The surface this binder covers is made of strands and loops, rich in acidic side chains with hydrophobic patches between them. It belongs to the ferredoxin subunit of nitrite reductase and ring-hydroxylating dioxygenase from Halobacteria.

Target sequence: MDGTRLTTVETVHENRSWLFTVRDQYGEPDEAILVPCEEGVEAWINRCTHEAQRLDTGRGVAMRDGQLICPKHGSMFDSCSGYCDNGEAADTTLPAVDVTVEDGVVYLTDDGFSFASEGEIDDEDEDDGPSSTSHIGF

The starting design is a 66-residue minibinder with two helices, and it has no reliable placement on the target.

Starting sequence: QLSRAEMRRIIVAMLRFVRRQLRRAERALQQARQQGNQQAAEQAERDLAFYRQLKRFLRRIQYALQ

Backbone model:
Amino acid sequence: MDGTRLTTVETVHENRSWLFTVRDQYGEPDEAILVPCEEGVEAWINRCTHEAQRLDTGRGVAMRDGQLICPKHGSMFDSCSGYCDNGEAADTTLPAVDVTVEDGVVYLTDDGFSFASEGEIDDEDEDDGPSSTSHIGF
Amino acid sequence: QLSRAEMRRIIVAMLRFVRRQLRRAERALQQARQQGNQQAAEQAERDLAFYRQLKRFLRRIQYALQ
């Protein structure tokens, strides 16, 4: 299987979510989450579509009946499709991160991203330029 | 003609079907490898490739409907 190994389906189901950091094609870090979808998993960018509120704030994602719950306004996104059909984020979809599963192992297979680290963005991941590294507040 | 909301719901239903096919193909691949059945393994790999591409395509349509 081509792609970076992330974790296992079992780990995602046990923890309800798995937070990790990716870098886009410009080197900018972003957070993503793996969440259960039926017996499998799906990956989404860790931001509510309305106001960019983190879905997993570092303590896991609030979930009910297969729905991810934004902690700020309570918009609910289907864990399998990323679609929200109600509330202030209605008719929007979480940006997907392509992952694939082989033999219970989850791999990052999205050409738009590279794996940076497990967990949330850390300070070393926020900069990709020399002039930016001379400043505080990234 | 369907509304944007109806089209989005259809795409979600199609994505659900594709996810089921992906899980079915994954199980078929695992079984074929355990049995040493190379022909079944190759078929399952083709199915996985097809449905992964279809999933990616449907997600692009979903975003275009936003």

Every structure and outcome here is a computed prediction, not a laboratory measurement. Each mutant is made from, and compared with, the best design so far, called the template. Substitutions always refer to the binder.

Is R19H, in helix 1, predicted to hurt binding?

Result: No, it is predicted to help greatly. The binder now takes a defined position, with H19 against target C37, E38, E42 and C80 and hydrogen-bonded to E42. The compact polar ring probably fits where a long arginine cannot. This mutant becomes the template.

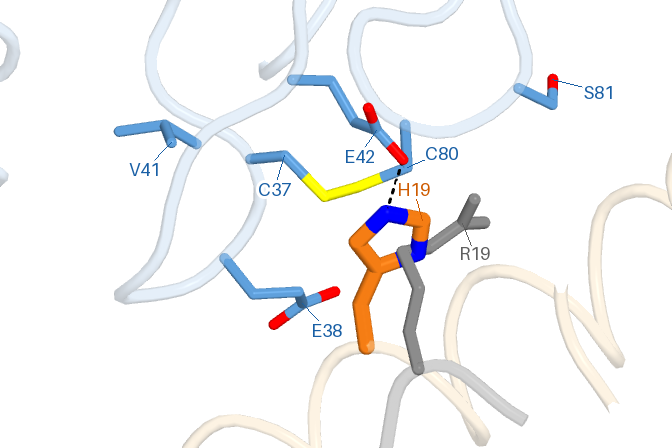
R19H with target C37, E38, V41, E42, C80 and S81; close-ups show the old side chain in gray, the new in orange and target residues in blue. Each close-up shows one of several predicted models, with close polar atoms joined by dashes; the text goes by what most predictions agree on, which may be fewer bonds.

Would you expect the Q1S mutant to bind less or more avidly than the template?

Result: About equally avidly, by prediction. Neither side chain at the binder's N-terminus keeps in contact with the target. The template stays.

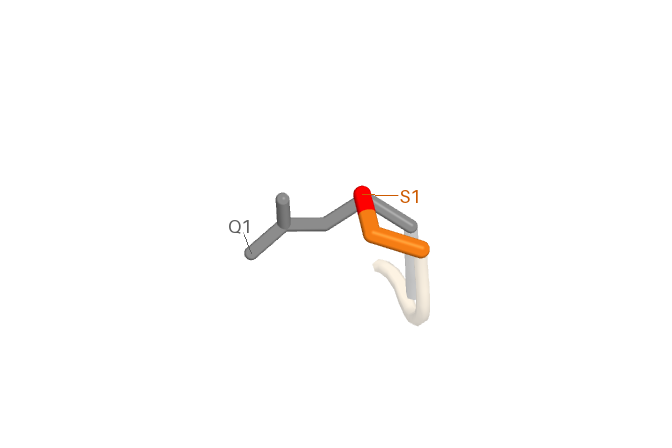
Q1S, with no target residue near enough to draw.

Tighter or looser predicted binding after R33K, in helix 1?

Result: Neither, really. Arginine forms a salt bridge with target E102, whereas lysine only grazes target D103. Keeping a positive charge near these acids may be enough. The template keeps R33.

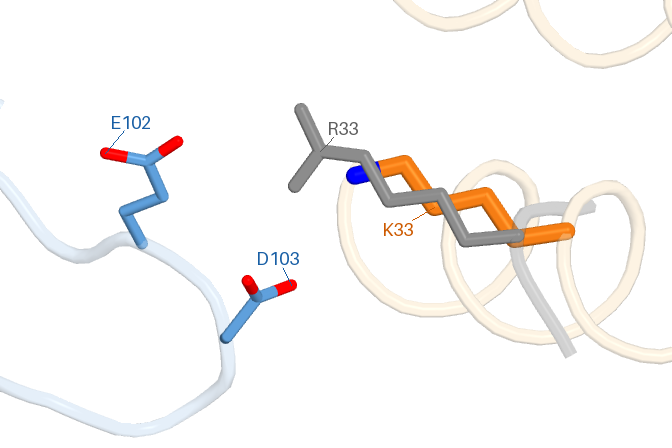
R33K with target E102 and D103.

Does the R59A mutant, altered in helix 2, lose predicted affinity?

Result: Yes, much predicted affinity is lost. R59 forms salt bridges with target E42 and D98 and rests against W44 and A96. Alanine has neither the charge nor the reach for this, which probably explains why the binder can no longer be placed reliably. R59 stays.

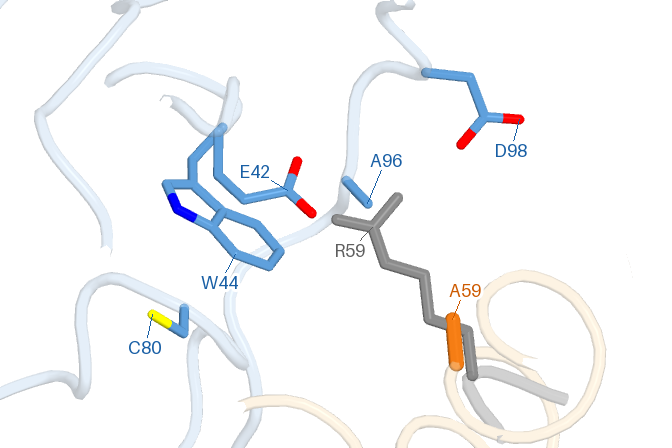
R59A, laid onto the earlier pose, with target E42, W44, C80, A96 and D98.

How does R33Q alter the binder's modelled recognition of the target?

Result: Modelled recognition worsens. Like lysine, glutamine gives up the bridge to target E102 and just brushes D103. Unlike lysine, it is neutral, which suggests that charge matters at this end of helix 1. R33 stays.

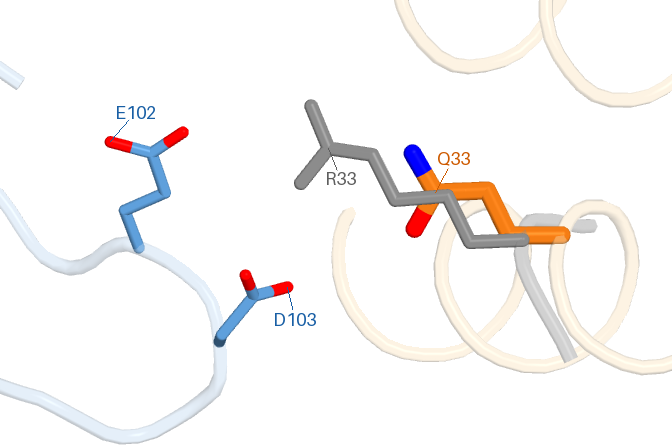
R33Q with target E102 and D103.

What does E26Q, in helix 1, do to predicted binding?

Result: It weakens predicted binding. Glutamate lies against target V101, while glutamine hardly reaches it. The two are similar in size, and this contact does not explain the preference for the acid. E26 stays.

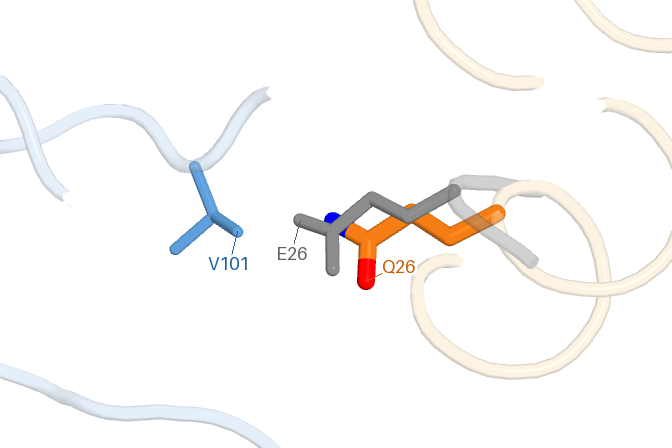
E26Q with target V101.

Is R23V, in helix 1, predicted to hurt binding?

Result: No, it is predicted to help. Arginine leans on target E39 and hydrogen-bonds to its backbone, while valine only skims E39 and G40. Binder H19 gains a hydrogen bond to the target's C37 backbone and contact with G40, so the smaller neighbour may let it seat better. That apparently outweighs other lost contacts: binder L15 with target S81, binder H19 with target C80, and binder R52 with the target's V101 backbone. The template is now R19H+R23V.

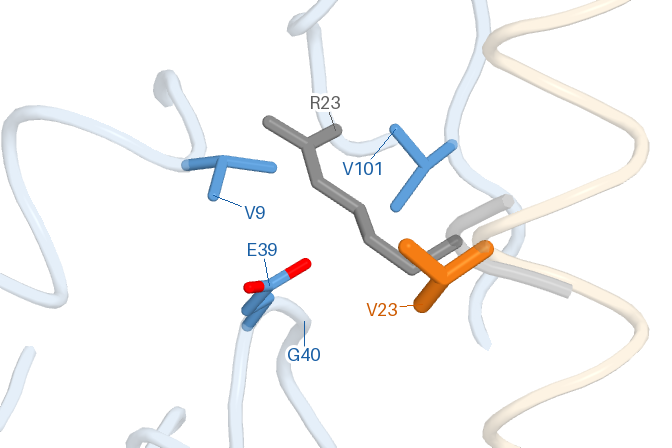
R23V with target V9, E39, G40 and V101.

Would you expect the N37D mutant to bind less or more avidly than the template?

Result: About equally avidly, as modelled. This position lies in the loop between the binder's helices, where neither residue steadily engages the target. The template stays.

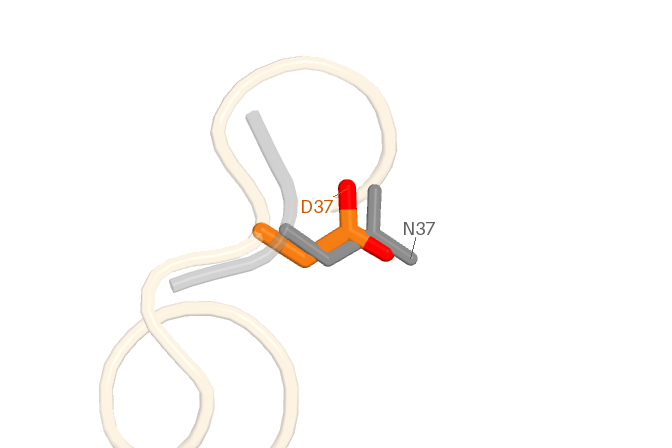
N37D, with no target residue near enough to draw.

Tighter or looser predicted binding after H19R?

Result: Far looser, by prediction. Histidine nestles among target C37, G40, V41 and E42, hydrogen-bonding to E42 and the C37 backbone. Restoring arginine leaves the binder without a dependable position, even with V23 present. Fit seems to count for more than positive charge here. H19 stays.

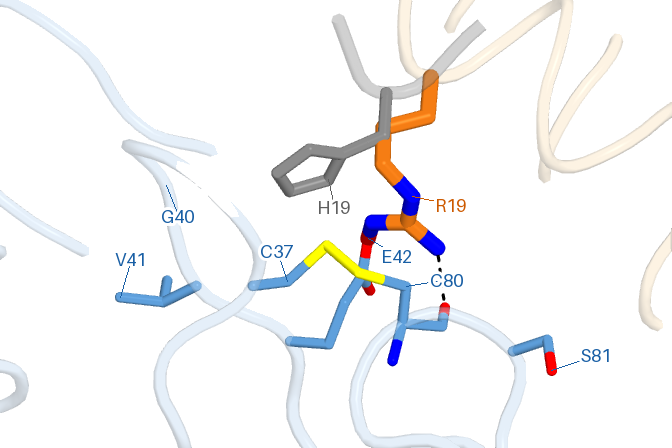
H19R with target C37, G40, V41, E42, C80 and S81.

Does the H19V mutant lose predicted affinity?

Result: Yes, predicted affinity falls. Valine touches only target C37, and its side chain cannot make either of histidine's hydrogen bonds. Binder L15 and V23 gain contact with target S81 and E39 respectively, while binder Q62 leaves target T93. Compactness alone appears insufficient, and H19 stays.

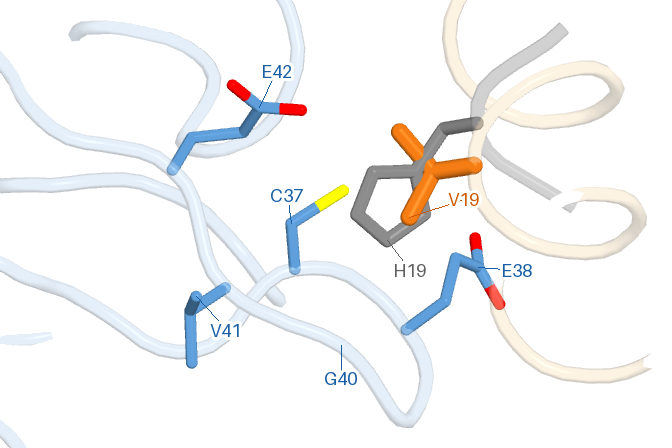
H19V with target C37, E38, G40, V41 and E42.

How does E26F alter the binder's modelled recognition of the target?

Result: Modelled recognition worsens sharply. Glutamate sits against target V101, but with phenylalanine no convincing arrangement emerges. The ring may be too bulky, and since glutamine also fares worse, losing the carboxylate may contribute. E26 stays.

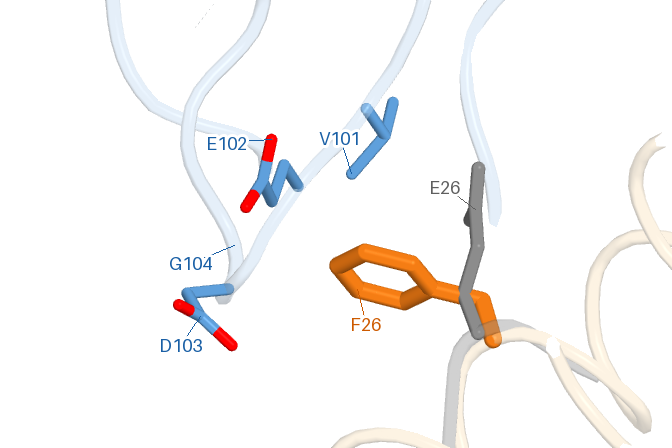
E26F, laid onto the earlier pose, with target V101, E102, D103 and G104.

What does R20F, in helix 1, do to predicted binding?

Result: It greatly weakens predicted binding. Arginine touches target E38 and forms a salt bridge with it, while phenylalanine finds no lasting partner. Binder R16 loses its packing against E38 as binder H19 gains that contact, and binder R52 regains its bond to the target's V101 backbone. A large nonpolar ring probably suits this acidic loop poorly. The template stays.

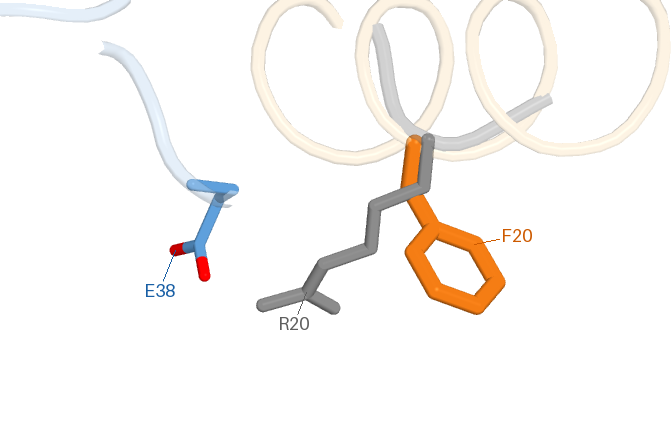
R20F with target E38.

Is V12F, in helix 1, predicted to hurt binding?

Result: Yes, it hurts predicted binding badly. Both side chains contact target S81 and Y83. Elsewhere, binder Q66 loses target T92, while binder V23 and R52 pick up target E39 and V101 respectively. The larger ring may shift the binder, but the contacts do not explain so large a drop. V12 stays.

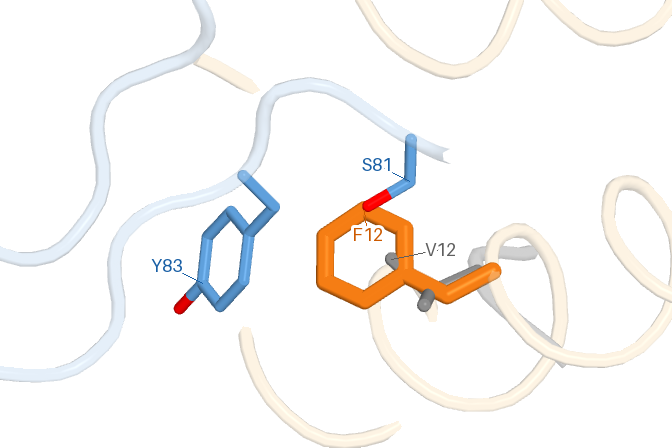
V12F with target S81 and Y83.

Would you expect the R20N mutant to bind less or more avidly than the template?

Result: More avidly, by prediction. Asparagine keeps contact with target E38 without the salt bridge. Binder R16 loses its packing against E38, just as with R20F, so that loss cannot distinguish the two. A small polar residue may suit this spot, though no new contact accounts for the gain. The template is now R19H+R20N+R23V.

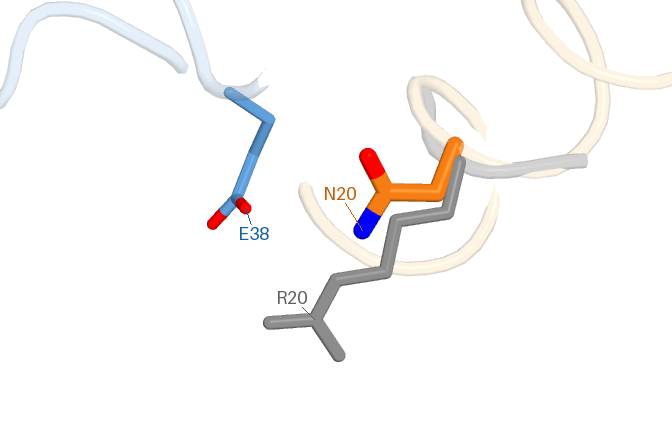
R20N with target E38.

Tighter or looser predicted binding after Q53R, in helix 2?

Result: Neither, really. Neither residue holds a contact with the target, so the added charge presumably has no partner. The template stays.

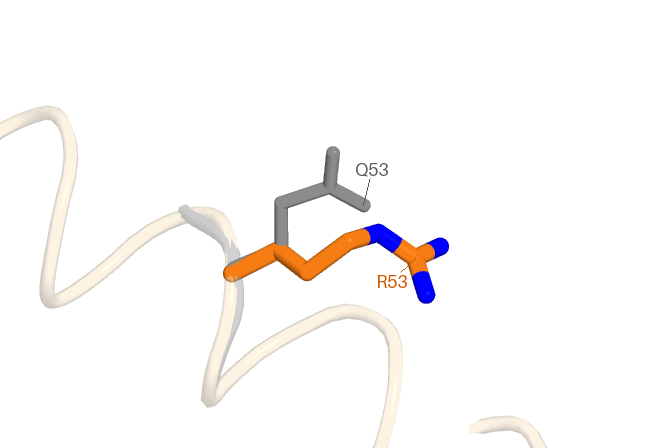
Q53R, with no target residue near enough to draw.

Does the R16E mutant, altered in helix 1, lose predicted affinity?

Result: Yes, predicted affinity drops steeply. R16 forms salt bridges with target E38 and D78 and lies against C80. Glutamate probably repels both acids, and the binder no longer has a reliable placement. R16 stays.

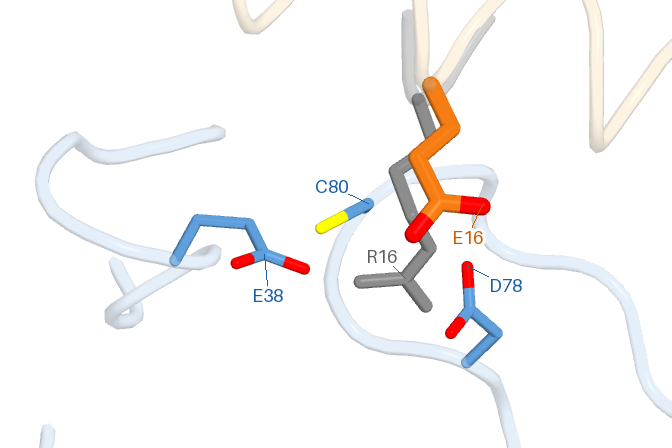
R16E, laid onto the earlier pose, with target E38, D78 and C80.

The best design overall is R19H+R20N+R23V, which has a confidently modelled interface and is predicted to bind far better than the start.

Final sequence: QLSRAEMRRIIVAMLRFVHNQLVRAERALQQARQQGNQQAAEQAERDLAFYRQLKRFLRRIQYALQ

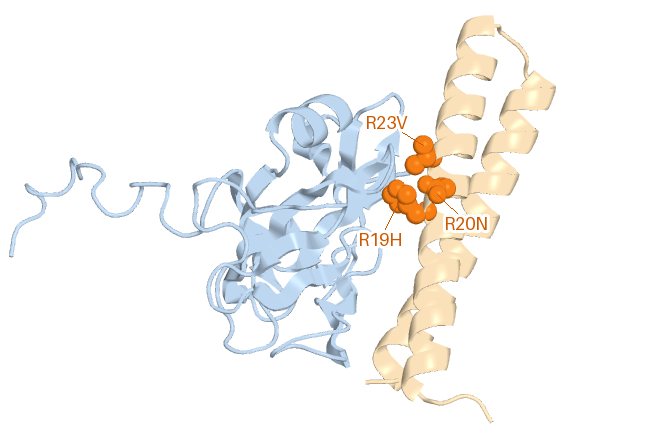
The final complex, with the target in pale blue, the binder in pale orange and the side chains that differ from the start as orange spheres.

The predictions favor a binder that places positive charges directly against the target's acids. Binder R16 pairs with target E38 and D78, and binder R59 with target E42 and D98. Binder position 33, near target E102 and D103, accepts arginine or lysine. Binder R8, R27 and K55 add salt bridges to target D91, E39 and E42 respectively, and binder Q62, Y63 and Q66 gather around target T93, although no mutant tests these positions.

Along helix 1, the predictions favor a close fit. They prefer histidine at 19, hydrogen-bonded to target C37 and E42, with asparagine at 20 and valine at 23 in place of longer arginines. They also favor valine at 12, against target S81 and Y83, and glutamate at 26, which in the final model hydrogen-bonds to the backbone of target D103 despite their like charges.

The changes to avoid, on these predictions, are phenylalanine at binder positions 12, 20 or 26, arginine or valine at 19, and removing or reversing the charges at 16, 26, 33 and 59. Substitutions away from the target, as at 1, 37 and 53, are expected to change little.